Client: The target is an Hpt domain-containing protein from Candidatus Magnetobacterium casensis, possibly just one domain of it.

Target sequence: MAFEEDDEVIATYIEETSDRLDEIEDTLLGIHRTSRQEQEALLHGIFRCAHSIKAGANLLNLKHIEAISHSMENVLQFFRQHRHLPDEDAVTVLLSAIDGIRDLLRDIRVGRTSNISPAGVVSIVERLNMLMGQLHKP

Starting minibinder: NEVLDLVAEILKFVFEVAEDLIKALKKKGVPKKILNEIVDIVVDVLYDFIDEVAKRLKEEGEWDEDDDDEVEKLWSYIDQVAFLKKVLVRRN

Here is the predicted structure of the unmutated complex.
Amino acid sequence: MAFEEDDEVIATYIEETSDRLDEIEDTLLGIHRTSRQEQEALLHGIFRCAHSIKAGANLLNLKHIEAISHSMENVLQFFRQHRHLPDEDAVTVLLSAIDGIRDLLRDIRVGRTSNISPAGVVSIVERLNMLMGQLHKP
Amino acid sequence: NEVLDLVAEILKFVFEVAEDLIKALKKKGVPKKILNEIVDIVVDVLYDFIDEVAKRLKEEGEWDEDDDDEVEKLWSYIDQVAFLKKVLVRRN
Repeated sequence: MAFEEDDEVIATYIEETSDRLDEIEDTLLGIHRTSRQEQEALLHGIFRCAHSIKAGANLLNLKHIEAISHSMENVLQFFRQHRHLPDEDAVTVLLSAIDGIRDLLRDIRVGRTSNISPAGVVSIVERLNMLMGQLHKP
Repeated sequence: NEVLDLVAEILKFVFEVAEDLIKALKKKGVPKKILNEIVDIVVDVLYDFIDEVAKRLKEEGEWDEDDDDEVEKLWSYIDQVAFLKKVLVRRN
């Protein structure tokens, strides 16, 4: 079943990443109801969450999580830099990415074959990259 | 960028102090949840510090594309060291 090298390191990553994903999701669903001042801080916060997820995935050599979080980070960086709120389509793509990472974390924790296939990872990354292309259009 | 190199040294010092503080508080029986919150506070302060330094350098025209990469490395350092401190909190 699962190969375990350091349970404390993996458990720490799963716990921290789950908390960061919850924060990103909660922020995305509620940010339009916050003040303009709060929105800047919230956009900074979710960008940092995505960056933290990516950094831990890189350290632990979790390539699929790293790929999704990197692409998600790029999208969140755009909104942070331009102080633009993600629209409904952007939120939907970002929530799909969040769910993809949650599925990967579940597989790591329980040692099962991923519920998300390698093609599913590629699909999520492609959707995020397409969103980035749309955001950079004038 | 000499200013960002100085920031890197400041980060190392702050995490050394934070680790000593965490170890001392752990010996006093401070709950692990609180120790993790201290790490989070340190991370947030360091992120804000880097963002402010970068903002001022850009305003003064002292920013290039290599500096974007250096800031990314500083953020990665913060996140990876903070993660290791949380592993330390969890262990003993």

Where is the site?

Consultant: It is mostly helical, spanning target residues E8 to R20 and F47 to L60, plus E73, R80 and the loop residues F3 and D6. All structures and effects here come from comparing computed models, and none is measured. Each candidate is judged against the parent sequence, the best design so far.

Client: What about E to K at position 72 with R to I at position 91? Binder E72 pairs with target K54 and hydrogen-bonds to H51, while binder R91 pairs with target E8.

Consultant: The predicted effect is negative. K72 only grazes H51, and I91 rests against E8 without a charge. Losing these salt bridges probably hurts, although binder R90 picks up E8.

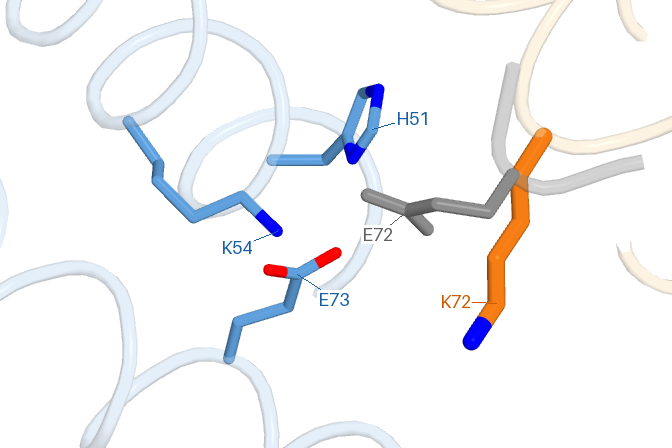
E to K at position 72 near target H51, K54 and E73, with the old side chain gray, the new one orange and target residues blue. Dashes in these pictures mark polar contacts in a single prediction; the description keeps to bonds found in a majority of the models.

Client: And D to E at position 51 with D to S at position 79? Binder D51 pairs with target R48, and binder D79 hydrogen-bonds to target H51 and S52.

Consultant: Here the predicted effect is positive, and both enter the parent sequence. Binder E51 reaches target R80 as well as R48, while S79 sits lightly against the target. Longer reach or relief from burying a charge could explain it.

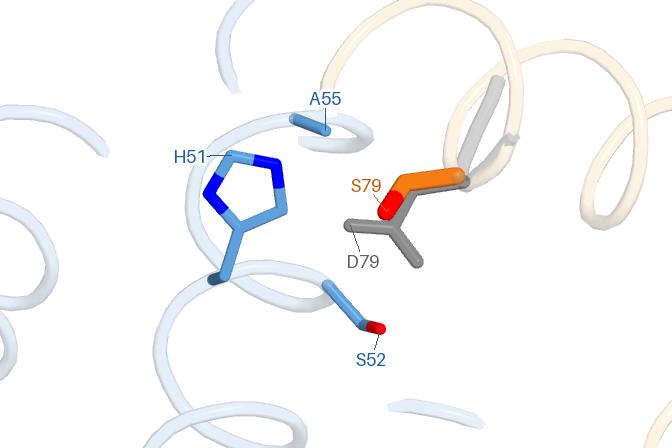
D to S at position 79, beside target H51, S52 and A55.

Client: Take S to H at position 79 with Q to L at position 80. Binder S79 lies near target H51. Binder Q80 hydrogen-bonds to target N58 and the A55 backbone, and touches L59.

Consultant: The predicted effect is strongly negative. H79 bonds to target H51 and presses on S52, while L80 keeps only L59. Crowding and the lost glutamine bonds are both plausible causes.

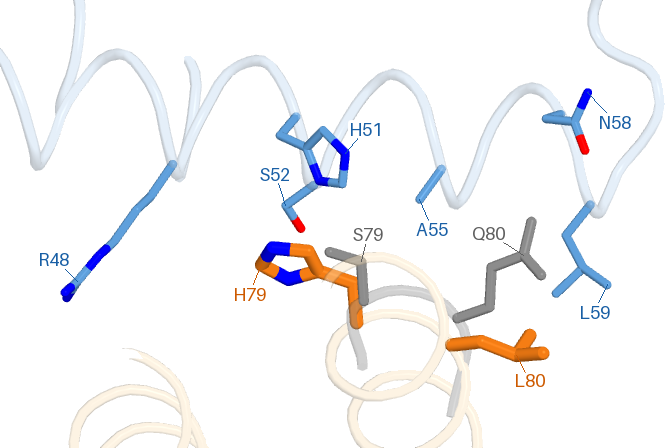
S to H at position 79 and Q to L at position 80, near target H51, S52, A55, N58 and L59.

Client: What does Y to W at position 47 do? The tyrosine leans on target R48.

Consultant: Its predicted effect is neutral, so the tyrosine stays. Tryptophan covers target F47, R48 and H51, but binder W75 loses H51 and binder E51 loses R48, perhaps cancelling the gain.

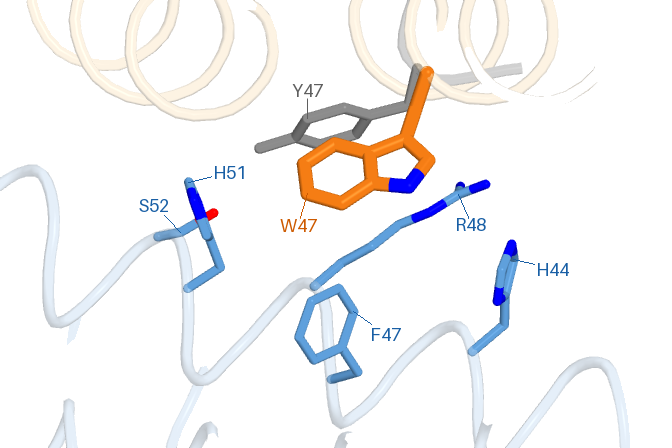
Y to W at position 47, by target F47, R48 and H51.

Client: How about S to T at position 76, where serine just brushes target H51 and A55?

Consultant: This has a positive predicted effect and joins the parent sequence. Threonine touches the same residues just as lightly, while binder E72 regains a hydrogen bond to H51. Its own contacts do not explain the gain.

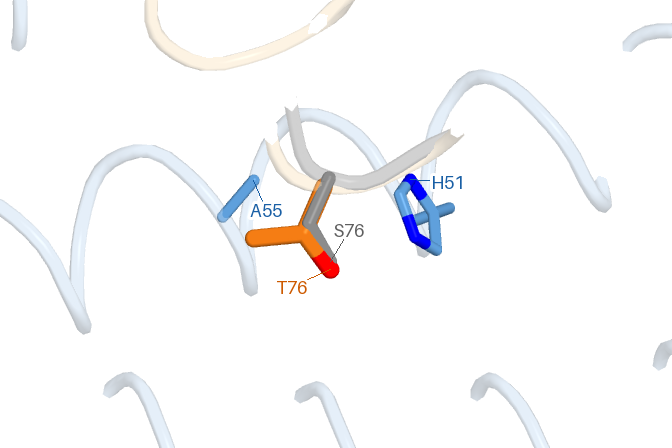
S to T at position 76, near target H51 and A55.

Client: Consider D to E at position 48 with Q to Y at position 80. Binder D48 pairs with target R48, and binder Q80 meets A55, N58 and L59.

Consultant: The predicted effect is large and negative. E48 hardly reaches the arginine. Y80 still bonds to N58 but loses L59 and the A55 backbone bond, so the ring may fit poorly.

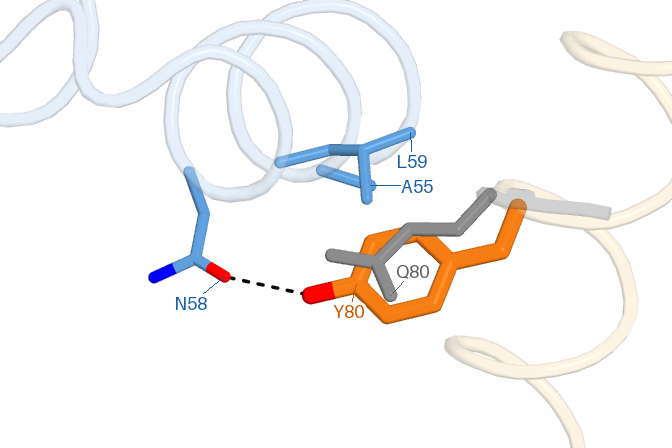
Q to Y at position 80, facing target A55, N58 and L59.

Client: And W to T at position 75 with Q to S at position 80? Binder W75 rests on target F47, and binder Q80 has its bonds to A55 and N58.

Consultant: Together their predicted effect is negative. T75 hydrogen-bonds to target H51, but S80 scarcely meets A55. Serine is probably too short to replace glutamine, though either substitution could contribute.

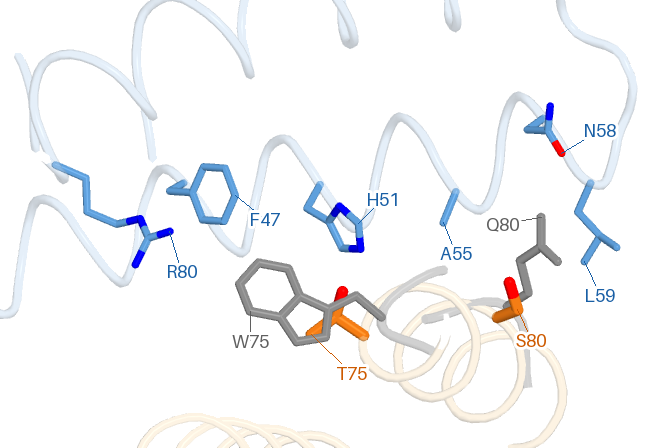
W to T at position 75 and Q to S at position 80, near target F47, H51, A55 and N58.

Client: What about D to E at position 48 alone, at that salt bridge to target R48?

Consultant: The predicted effect is neutral, and the aspartate stays. Glutamate keeps the bridge, so either acid seems to serve. That points to the tyrosine at binder position 80 as the main problem in the earlier pair.

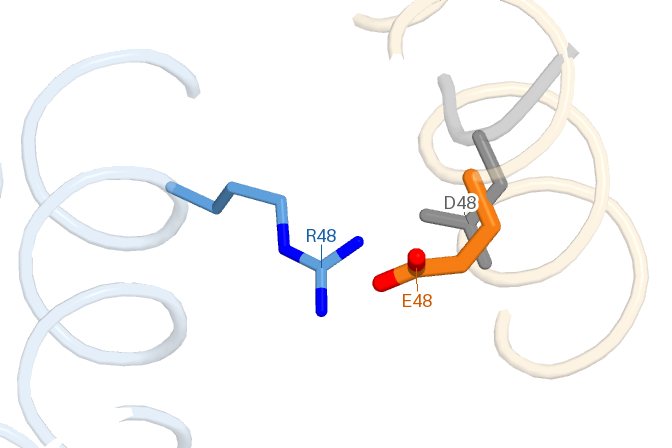
D to E at position 48, opposite target R48.

Client: Suppose we take D to H at position 44 and R to H at position 90. Binder D44 pairs with target R48. Binder R90 pairs with target E15 and lies across A11 and T12.

Consultant: That candidate has a negative predicted effect. H44 hydrogen-bonds to R48, and H90 shifts to E8. Histidine is mostly uncharged, so the vanished salt bridges are a likely cause.

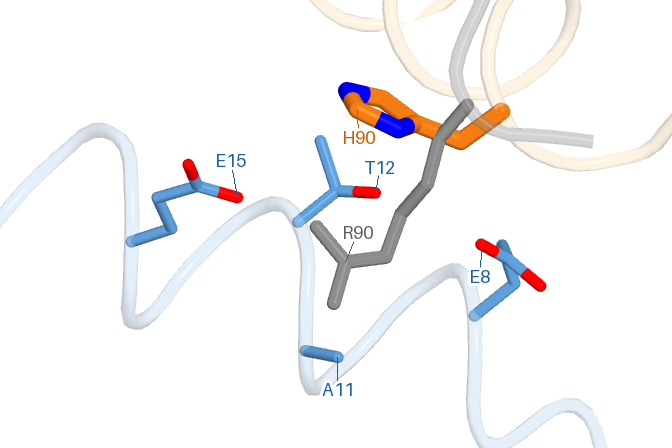
R to H at position 90, near target E8, A11, T12 and E15.

Client: What of F to K at position 83 with K to M at position 86? Binder F83 nestles among target V9, T12, Y13, L59 and L60, and binder K86 pairs with target E16.

Consultant: The predicted effect is severely negative. The binder cannot be placed reliably, so its new contacts are unknown. Putting a charge into a hydrophobic patch is presumably costly, and methionine also removes a charge pair.

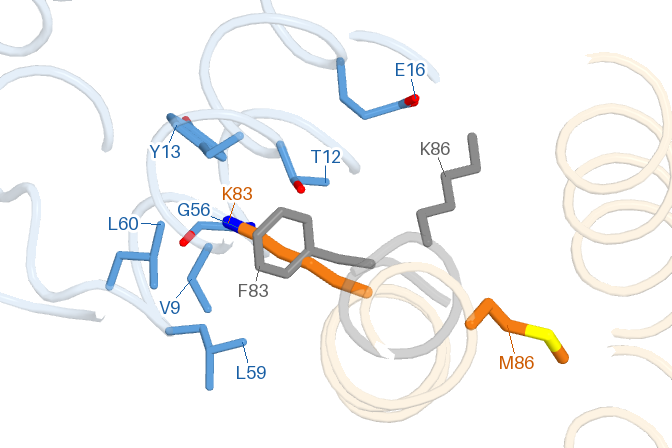
F to K at position 83 and K to M at position 86, laid onto the parent sequence's pose near target V9, Y13, E16, L59 and L60.

Client: And K to R at position 86 with R to G at position 90? The old residues pair with target E16 and E15, respectively.

Consultant: Their predicted effect is strongly negative. R86 keeps the lysine's contacts, whereas G90 gives up A11, T12 and E15. Glycine also tends to destabilize helices, making it the likelier cause, though it is not isolated.

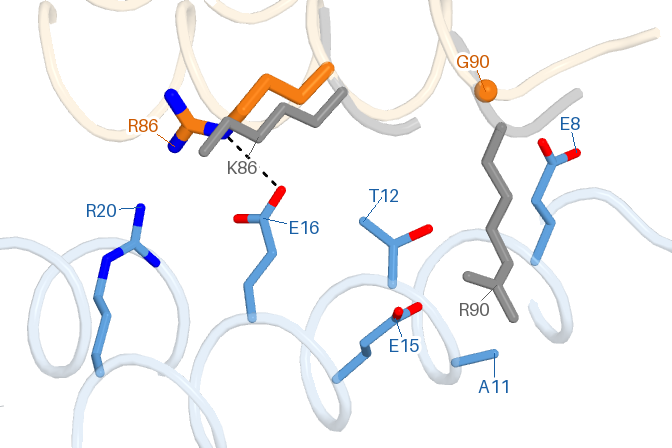
K to R at position 86 and R to G at position 90, along target A11, T12, E15 and E16.

Client: How does S to I at position 79 fare? In the current parent sequence, the serine hydrogen-bonds to target H51.

Consultant: The predicted effect is negative by a wide margin. Isoleucine loses that bond and pushes against target S52 and A55. Considered alongside the histidine candidate, this suggests little room for bulk.

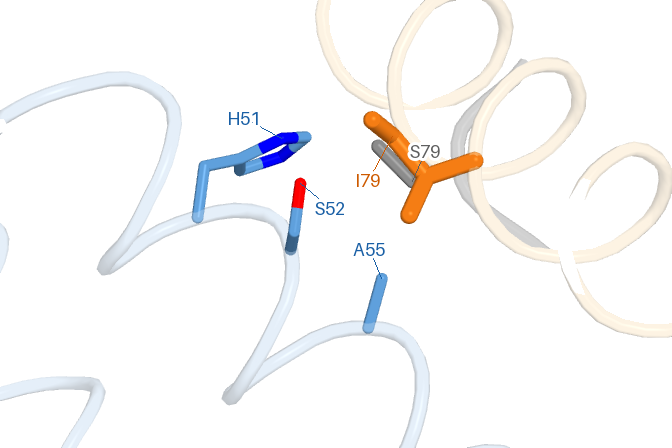
S to I at position 79, facing target H51, S52 and A55.

Client: What about D to E at position 44 with Q to S at position 80? Binder D44 pairs with target R48, and binder Q80 spans A55, N58 and L59.

Consultant: A large negative effect is predicted. E44 preserves its salt bridge, while S80 retains only a faint touch on A55. The missing glutamine is again the likelier explanation.

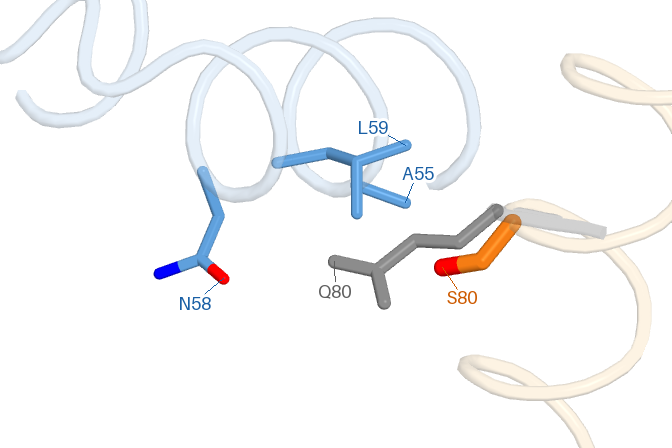
Q to S at position 80, near target A55, N58 and L59.

Client: Take Y to W at position 47 with W to L at position 75. Binder Y47 now contacts target R48 and H51, and binder W75 contacts F47.

Consultant: The predicted effect is positive, and the parent sequence takes both. W47 covers target F47, R48 and H51, while L75 only skims H51. Since W47 alone is neutral in an earlier background, the smaller leucine may give it room.

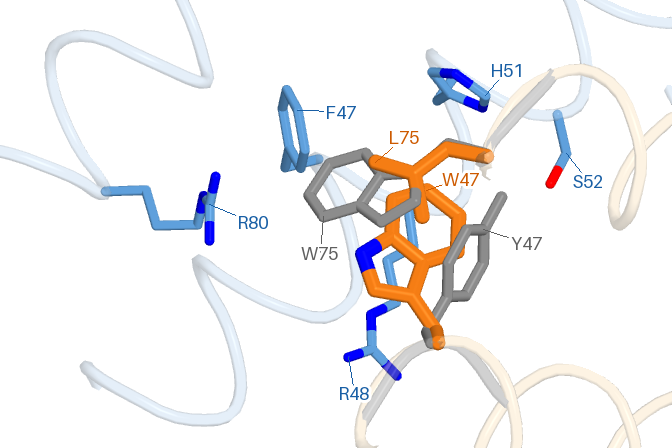
Y to W at position 47 and W to L at position 75, around target F47, R48 and H51.

Client: And D to E at position 40 with L to I at position 84? Binder D40 pairs with target R20 near E16, and binder L84 touches target F3 and L59.

Consultant: For this pair the predicted effect is negative. E40 makes the same contacts, but I84 loses F3. That lost hydrophobic contact may be responsible.

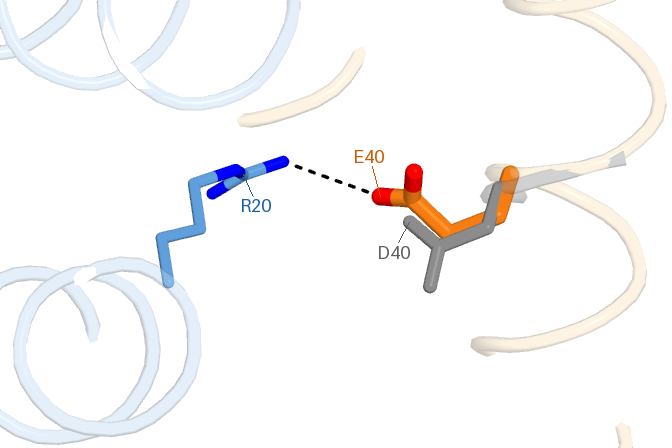
D to E at position 40, opposite target R20.

Client: What about D to Y at position 48 with E to I at position 51? Both acids pair with target R48, and binder E51 also with target R80.

Consultant: The predicted effect comes out negative. Neither new residue holds a lasting contact, which suggests these arginines prefer acidic partners.

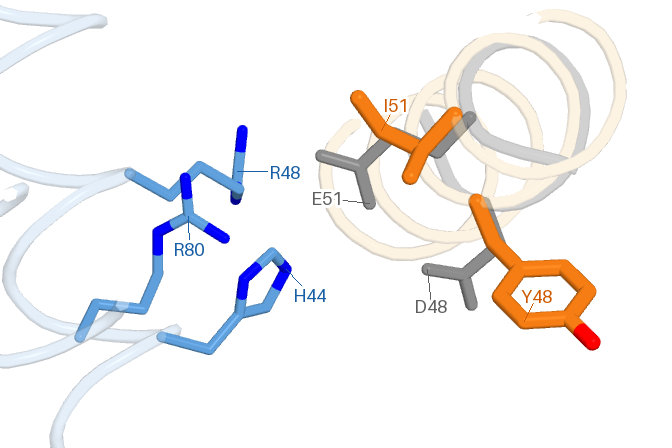
D to Y at position 48 and E to I at position 51, near target R48 and R80.

Client: How about E to D at position 51, where the glutamate reaches both those arginines?

Consultant: The predicted effect is neutral, so glutamate remains. Aspartate keeps only target R48, so the R80 bridge appears dispensable. This hints that S79 drives the earlier paired gain, although the background differs.

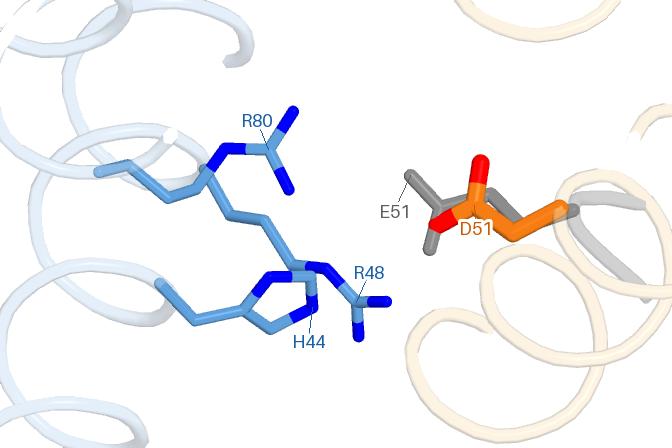
E to D at position 51, near target R48 and R80.

Client: And E to S at position 72? The glutamate bonds to target H51 and K54 but lies near the like-charged E73.

Consultant: There is essentially no predicted effect, and E72 is kept. Serine makes no stable contact, while the backbone of binder L75 bonds to H51. The lost attraction may be offset by relief from repulsion.

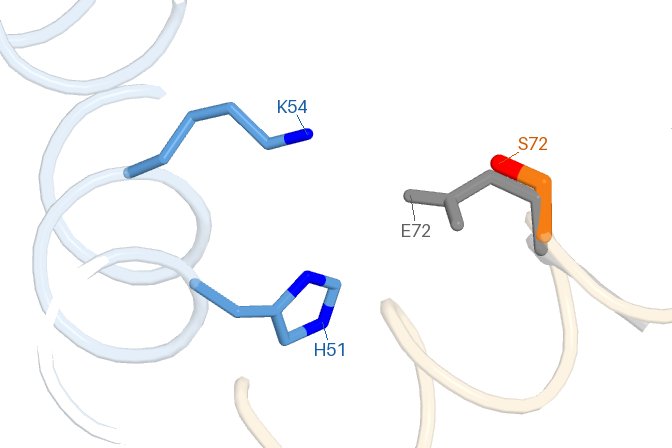
E to S at position 72, near target H51 and K54.

Client: Which design is best overall?

Consultant: It carries W47, E51, L75, T76 and S79. Its predicted interface is confident and far better than the starting one.

Final sequence: NEVLDLVAEILKFVFEVAEDLIKALKKKGVPKKILNEIVDIVVDVLWDFIEEVAKRLKEEGEWDEDDDDEVEKLLTYISQVAFLKKVLVRRN

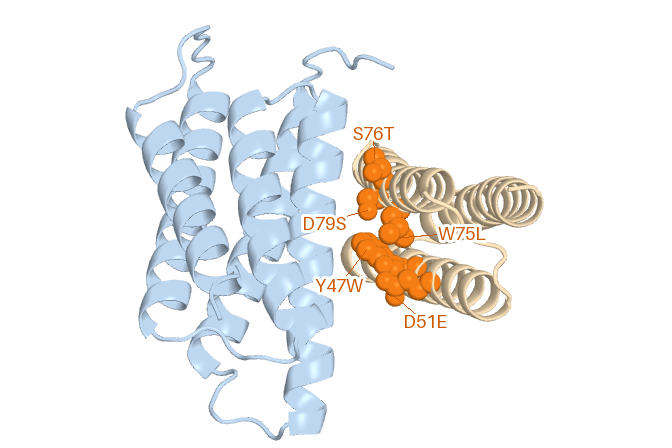
The whole final complex, with the target pale blue, the binder pale orange and side chains that differ from the start as orange spheres.

Client: What does this target want from a binder?

Consultant: On the binder's third helix, the predictions favor hydrophobic F83, L84 and V87 over the patch around target V9 and L59, and Q80 bonding to target N58 and the A55 backbone. They also favor a small serine at 79, threonine at 76, and leucine at 75 together with tryptophan at 47.

Around that core, they favor complementary charges: binder acids at 44, 48 and 51 facing target R48, an acid at 40 facing R20, and basic residues at 86, 90 and 91 facing target E16, E15 and E8. Acid length at 48 and 51 matters little, and 72 tolerates serine. The predictions argue against bulk at 79, replacing Q80, placing a charge at 83, or stripping away several salt bridges at once, though much of that evidence comes from paired substitutions.